# Substitutions in a minibinder against ORC1-type DNA replication protein 3

The target is ORC1-type DNA replication protein 3 from Halobacterium salinarum.

Target sequence: MVKGTPLSGKSLLFALTRLDRNNPEKEWFRTSEIHEVYQTVARDVEVEPKGYNRALELLNKHVTTGVLESKKKERGDQGKFRSYSLQGDVESTRTGLINSTPELQTLMGW

Starting binder sequence: MDELLKKYIKEGNAMYDEEDGDIYVSFGRKSKIKKAVSTPYGILLFLDEDDNIVSMIRFPVSQ

This is the structural model for those sequences.
């Protein structure tokens, strides 16, 4: 059970770094946007992606540690949703994740 | 190390994710994270502008 499987927290954070790099004028990303990219990252490292609610749980752990900030975005007509913003330098976070995670090293070009 | 970690978990300053094996530790600083630094043994440190450790995540080492 066991190894290679537990990459969800890393992969979610890595997915957010990828979103941030690819959208340099955007600071806040919805849970759904992060989860969609995370599914691609998980498949690229051959790990079964976790579901949406599990991803929310992991993202909120990153909020508790200060790595992410979250906010409720209210549209009035469509209800409420949460968005997340990576705190600090995107490149150092991405590099740190890659350096701590051999499985993500195959994605360095991203 | 293990005893310190158990203490941090009991005090609510650390969270263990049993499925992933990750350990999330907050050191209680209110400063904003400015960068991350990887260290050996699967630890990613998150530092503020003055290089104080705000939090860390310990990933399990896969061999």

All structures and outcomes here are computed rather than measured, and real binding may differ.

## Phenylalanine in place of Tyr24

The binder with Phe24 is predicted to slightly outbind the starting design. On the binder's second strand, either ring rests against target Lys61, His62 and Thr65, which suggests that tyrosine's hydroxyl is dispensable. This mutant becomes the template, the best design so far, on which further substitutions are made.

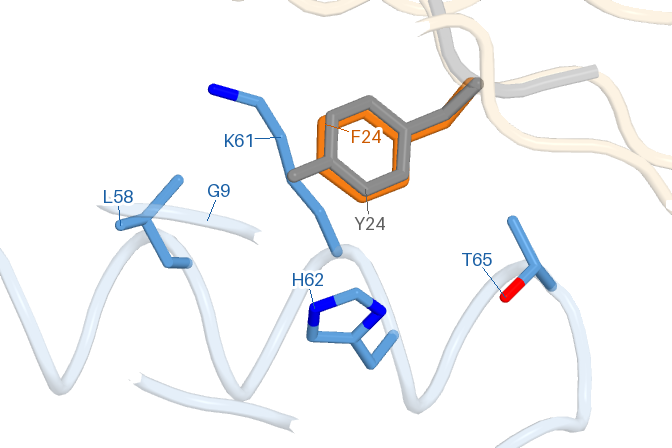
Phenylalanine (orange) in place of Tyr24 (gray), with target residues in blue, including Lys61, His62 and Thr65. These views use one predicted model apiece and draw its polar contacts as dashes; only those that persist from model to model count as bonds in the text.

## Serine in place of Asp2, tyrosine in place of Lys35, glutamate in place of Thr39 and Val61

The predicted effect on binding, judged against the template, is an improvement. Binder Tyr35 grazes target Asp89 and Ser92, where lysine grazed only Ser92, and binder Glu61 now brushes target Pro6. Positions 2 and 39 make no lasting contact before or after. Such light touches do not explain the gain. All four substitutions enter the template.

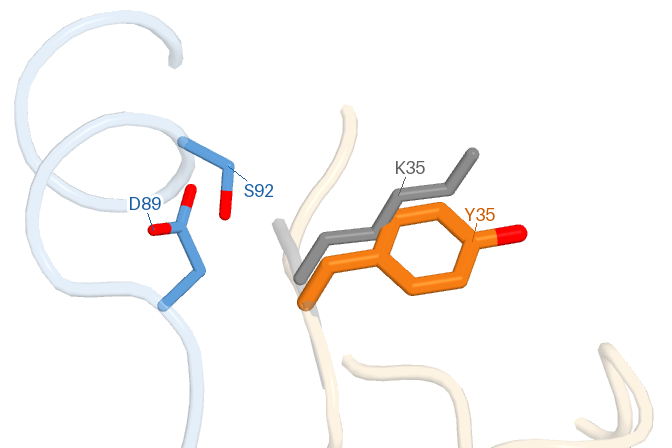
Tyrosine in place of Lys35, with target Asp89 and Ser92.

## Tyrosine in place of Met15 and Phe24, glutamine in place of Glu19, lysine in place of Asp20

With these substitutions, the modelled binder falls far below the template. The binder's acidic loop gives up its salt bridges to target Lys50 and Arg54. Gln19 hydrogen-bonds to them instead, while Lys20 brings a positive charge close to target Lys50. Trading attraction for repulsion plausibly hurts, though the tyrosines may contribute.

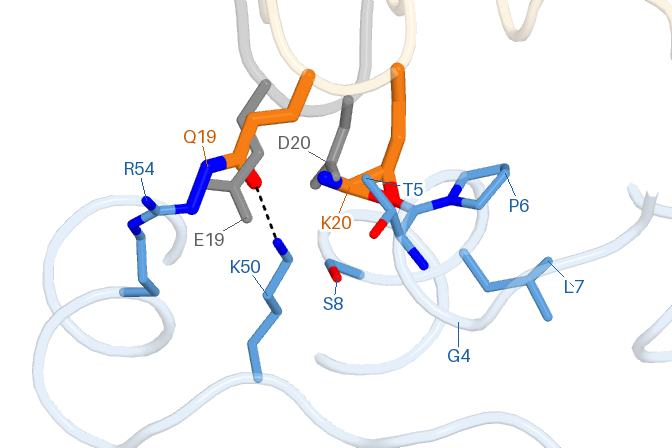
Lysine in place of Asp20 and glutamine in place of Glu19, with target Pro6, Lys50 and Arg54.

## Tryptophan in place of Glu19, threonine in place of Ala36, isoleucine in place of Phe46, asparagine in place of Ser55

Predicted affinity drops far below the template's. In the template, Glu19 pairs with target Arg54, Ala36 lies against target Thr93, Phe46 covers target Val67, and Ser55 hydrogen-bonds to the backbone of target Thr65. The mutant cannot be placed reliably on the target, so there are no new contacts to interpret.

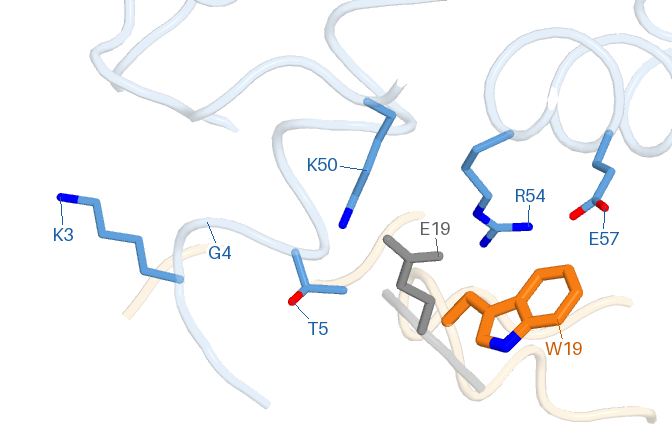
Tryptophan in place of Glu19, with target Lys50, Arg54 and Glu57.

## Isoleucine in place of Met15

The binder with Ile15 is expected to match the template. On the first strand, methionine leans on target Thr64, whereas isoleucine leans on target Lys61. One hydrophobic contact seems about as useful as the other, and the template keeps Met15.

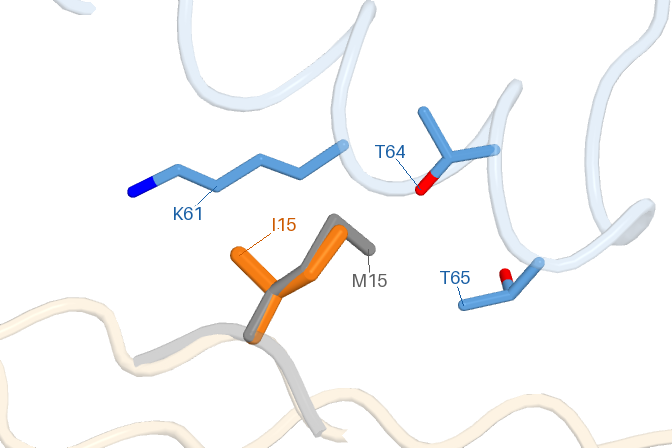
Isoleucine in place of Met15, with target Lys61, Thr64 and Thr65.

## Lysine in place of Glu19, asparagine in place of Asp20, tryptophan in place of Phe24, proline in place of Leu45

The computed effect on binding is a large reduction from the template. Binder positions 19 and 20 again lose their salt bridges: Lys19 sits near the like-charged target Arg54, and Asn20 offers only hydrogen bonds. Trp24 keeps much of the ring's packing but leaves target His62. Position 45 has no steady target contact either way, yet proline lacks a backbone NH and could disturb the fourth strand. These possible causes cannot be separated here.

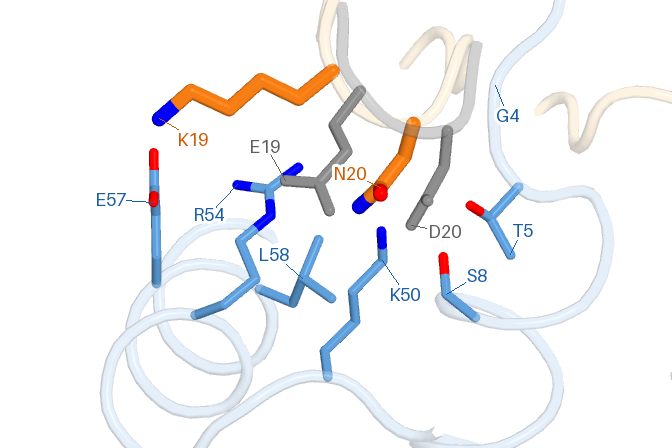
Asparagine in place of Asp20 and lysine in place of Glu19, with target Gly4, Ser8, Lys50 and Arg54.

## Asparagine in place of Ser26, alanine in place of Ser38, valine in place of Ile57

With these substitutions, the binder is predicted to underperform the template. Its Asn26 gains a hydrogen bond to the backbone of target Thr64, and Ala38 meets target Asn99 as well as Gly96. However, the shorter Val57 no longer grazes target Leu13, and binder Phe59 leaves target Leu97. The lost hydrophobic contact may outweigh the additions.

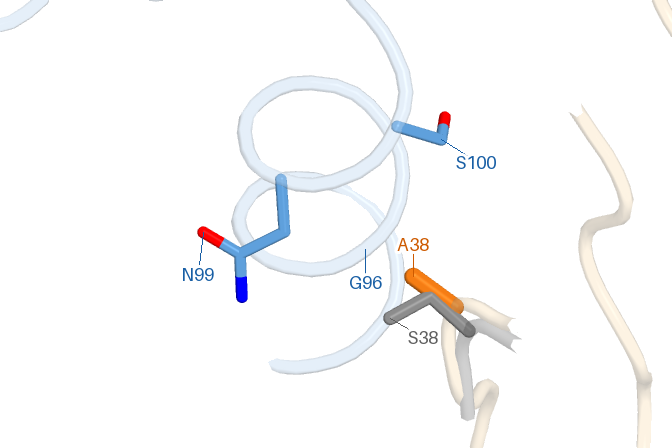
Alanine in place of Ser38, with target Gly96, Asn99 and Ser100.

## Tryptophan in place of Glu19, histidine in place of Ala36, glutamate in place of Phe59

Computed affinity is sharply down from the template's, and the mutant's placement is too uncertain to read contacts from. Histidine could crowd the spot where Ala36 meets target Thr93, and glutamate would poorly replace a ring lying against target Lys10 and Leu97. Both ideas are inferences from the template alone, and removing Glu19 may also matter.

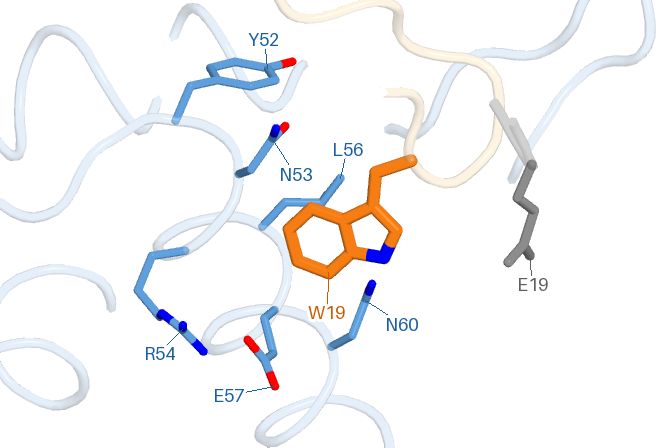
Tryptophan in place of Glu19, with the old binder overlaid on the new pose beside target Asn53, Arg54 and Glu57.

## Tyrosine in place of Phe24, alanine in place of Ser38 and Ser55, proline in place of Ser62

The binder with these substitutions is predicted to match the template, which stays unchanged. Tyr24 retains target Lys61 and His62 but loses Leu58 and Thr65, while Ala38 stays on target Gly96. Binder positions 55 and 62 surrender hydrogen bonds to target Thr65 and Glu103, respectively. New packing, including Pro62 against target Val2, may compensate.

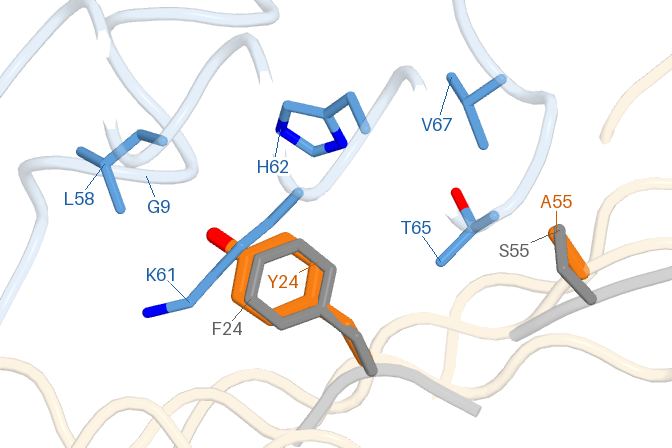
Tyrosine in place of Phe24 and alanine in place of Ser55, with target Lys61, His62 and Thr65.

## Glutamate in place of Phe24

The modelled effect of Glu24 on binding is a large reduction from the template. Phenylalanine spans target Leu58, Lys61, His62 and Thr65 along a helix. Glutamate hydrogen-bonds to His62 and Thr65 but abandons Leu58 and Lys61. Because it is the only substitution, the loss traces to this position: the new hydrogen bonds probably cannot repay removing the ring and partly burying a charge.

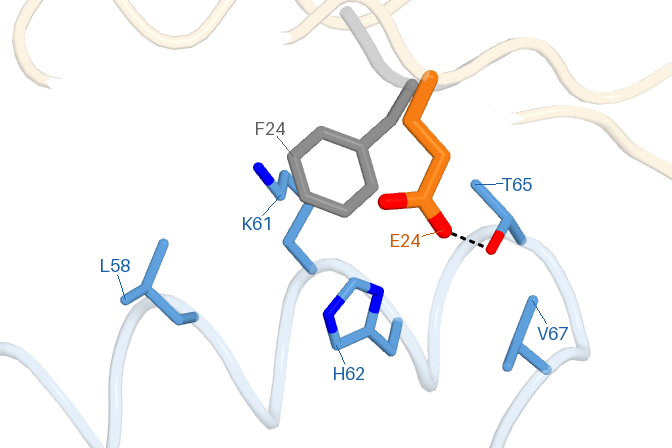
Glutamate in place of Phe24, with target Leu58, Lys61, His62 and Thr65.

## Tyrosine in place of Phe24

With Tyr24 restored, the binder appears in the prediction to match the template. The ring still covers target Lys61, His62 and Thr65, though it misses Leu58. Together with the first mutant, this suggests that phenylalanine's advantage is slight at most. The template retains Phe24.

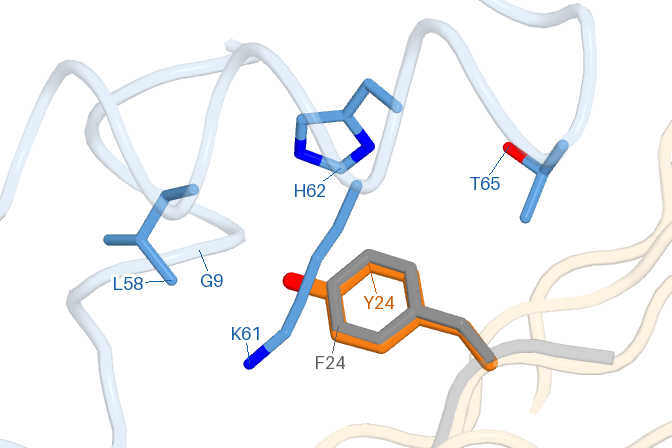
Tyrosine in place of Phe24, with target Leu58, Lys61, His62 and Thr65.

## Isoleucine in place of Asp22, asparagine in place of Ser26 and Asp50

Predicted affinity rises above the template's. Binder Asn26 hydrogen-bonds to the backbone of target Thr64, which serine only skimmed. Ile22 keeps a light touch on target Gly9 and adds one on Leu58, while binder position 50 still makes no steady contact. The hydrogen bond is a tempting explanation, but it also formed in an earlier mutant that fared worse, so the nonpolar Ile22 may matter too. All three substitutions join the template.

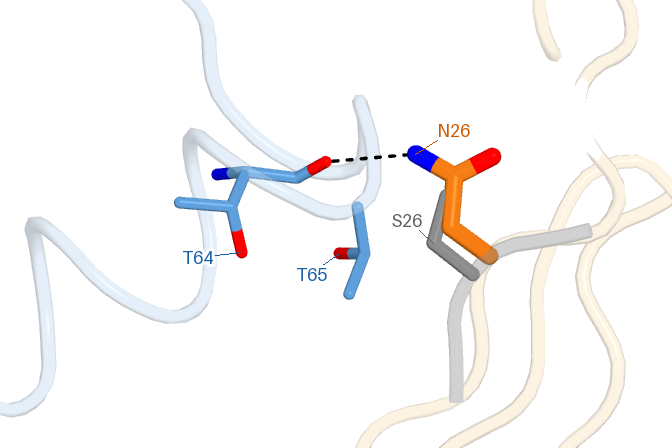
Asparagine in place of Ser26, with target Thr64 and Thr65.

## Valine in place of Gly21

The binder with Val21 is predicted to underperform the template by a wide margin. Glycine makes no lasting target contact, whereas valine presses against target Gly4, Thr5 and Pro6. The salt bridge to target Lys50 shifts from binder Asp20 to Glu19, and binder Pro60 leaves target Pro6. Glycine, just after the acidic loop, may allow a backbone shape or close approach that branched valine cannot.

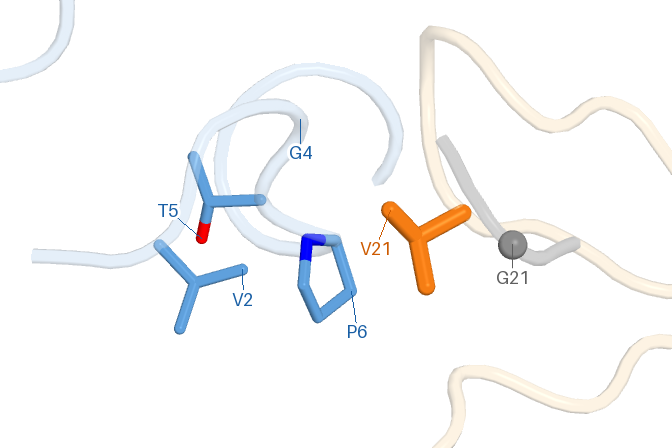
Valine in place of Gly21, with target Gly4, Thr5 and Pro6.

## Tryptophan in place of Glu19, histidine in place of Phe24, threonine in place of Lys34 and Ala36

The expected effect on binding, relative to the template, is a large reduction. Trp19 spreads over the target's N-terminus, but binder positions 17, 19 and 20 all lose their salt bridges to target Arg54, and Asp17 also loses its bridge to target Lys61. Thr34 drops the backbone hydrogen bond to target Asp89. His24 keeps the ring's contacts and Thr36 adds a hydrogen bond to target Thr93, so the broken charge network is a likelier, though unproven, cause.

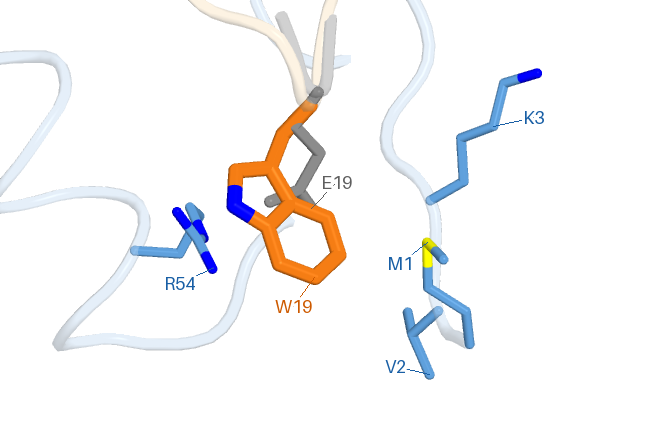
Tryptophan in place of Glu19, with target Met1, Val2, Lys3 and Arg54.

## Lysine in place of Glu19

With Lys19 in place, the modelled binder matches the template, which keeps Glu19. Lysine forfeits the salt bridge to target Arg54 but still lies against it, and binder Asp17 and Asp20 keep their bridges. The charge at position 19 therefore seems dispensable while its acidic neighbours remain, a reason not to blame earlier losses on that charge alone.

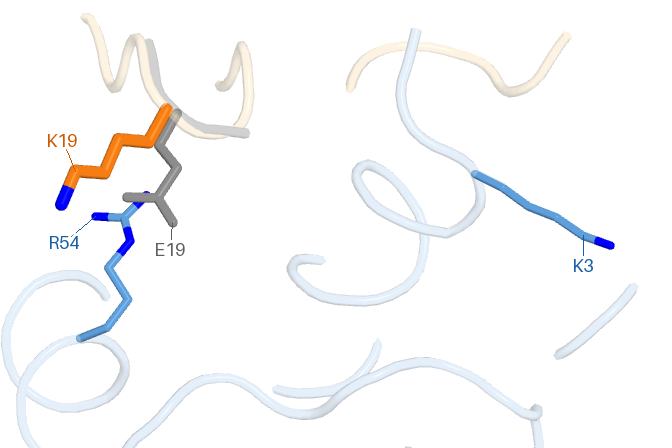
Lysine in place of Glu19, with target Lys3 and Arg54.

## Tyrosine in place of Phe24, lysine in place of Tyr35, alanine in place of Ser55

Modelled affinity falls below the template's. Binder positions 24 and 35 keep their partners, but Ala55 lacks the hydroxyl that bonds to the backbone of target Thr65, and binder Phe59 slips off target Leu97. Either loss could contribute, although Ala55 was tolerated earlier in different company.

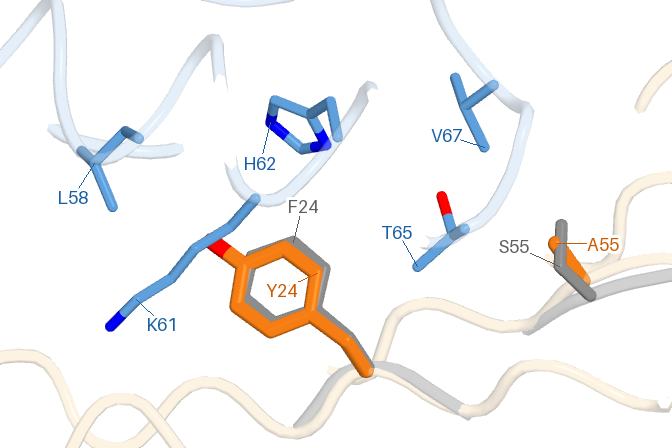
Tyrosine in place of Phe24 and alanine in place of Ser55, with target Lys61, His62 and Thr65.

## Arginine in place of Met15, tyrosine in place of Phe24, valine in place of Ile33 and Lys34

The binder with these substitutions is expected to fall far short of the template. Where Ile33 reaches target Gly66, Val67 and Gln87, the smaller valine reaches only Gly66. Arg15 merely brushes target Thr64, whereas methionine rests on it and on Lys61. Tyr24 and Val34 preserve their positions' contacts, but binder Phe59 again leaves target Leu97. Thinner packing at several sites is a plausible cause.

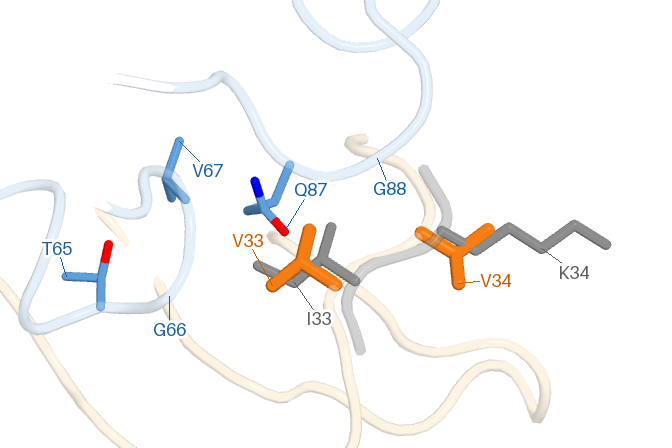
Valine in place of Ile33 and Lys34, with target Gly66, Val67 and Gln87.

## Glutamate in place of Asp20, phenylalanine in place of Lys34, histidine in place of Ala36, tyrosine in place of Ser55

The predicted effect on binding is a large reduction, and the template stands. No trustworthy arrangement of the complex emerges, so contacts cannot explain the result. In the template, the small Ala36 and Ser55 sit against target Thr93 and Thr65, where rings may not fit. Lengthening Asp20 could also disturb its pairing with target Lys50 and Arg54.

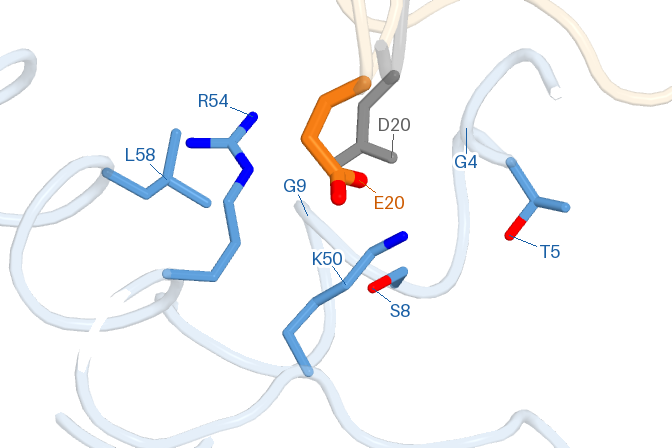
Glutamate in place of Asp20, with target Gly9, Lys50 and Arg54.

## The final design and what the predictions favor

The best design is the template established by Ile22, Asn26 and Asn50, which also carries Phe24, Ser2, Tyr35, Glu39 and Glu61. It is predicted to bind far better than the starting design, with a confidently modelled interface.

Final binder sequence: MSELLKKYIKEGNAMYDEEDGIIFVNFGRKSKIKYAVSEPYGILLFLDENDNIVSMIRFPESQ

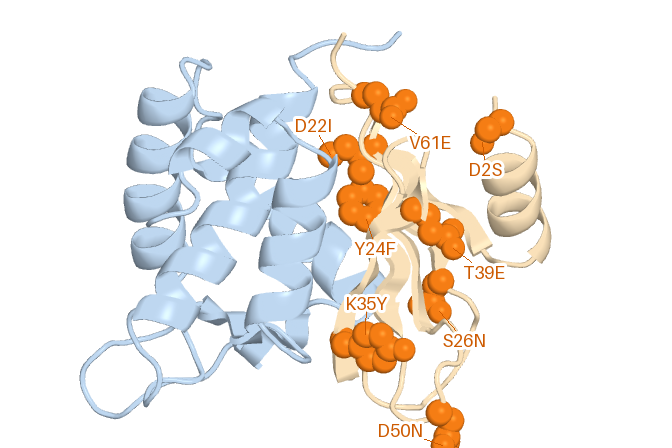
The whole final complex, with the target pale blue, the binder pale orange and side chains that differ from the start as orange spheres.

The predictions favor an aromatic ring at binder position 24, phenylalanine or tyrosine, against target Lys61, His62 and Thr65. They also favor keeping binder Asp17 and Asp20 opposite the basic patch of target Lys50, Arg54 and Lys61, although neither aspartate was changed alone. Position 19 tolerates lysine.

Around this core, the favored designs keep hydrophobic packing: methionine or isoleucine at binder position 15, Ile33 and Phe46 against target Val67, and Leu44 and Phe59 against target Leu97. The binder's backbone at positions 34 and 36 hydrogen-bonds to target Asp89 and Ser92, while its compact, polar Asn26 and Ser55 reach the backbone of target Thr64 and Thr65.

The clearest things to avoid in the binder are glutamate at position 24 and valine in place of Gly21, each predicted to be very costly alone. Combined substitutions also argue, less firmly, against removing the charge at 20, shortening Ile33, enlarging Ala36 or placing tryptophan at 19.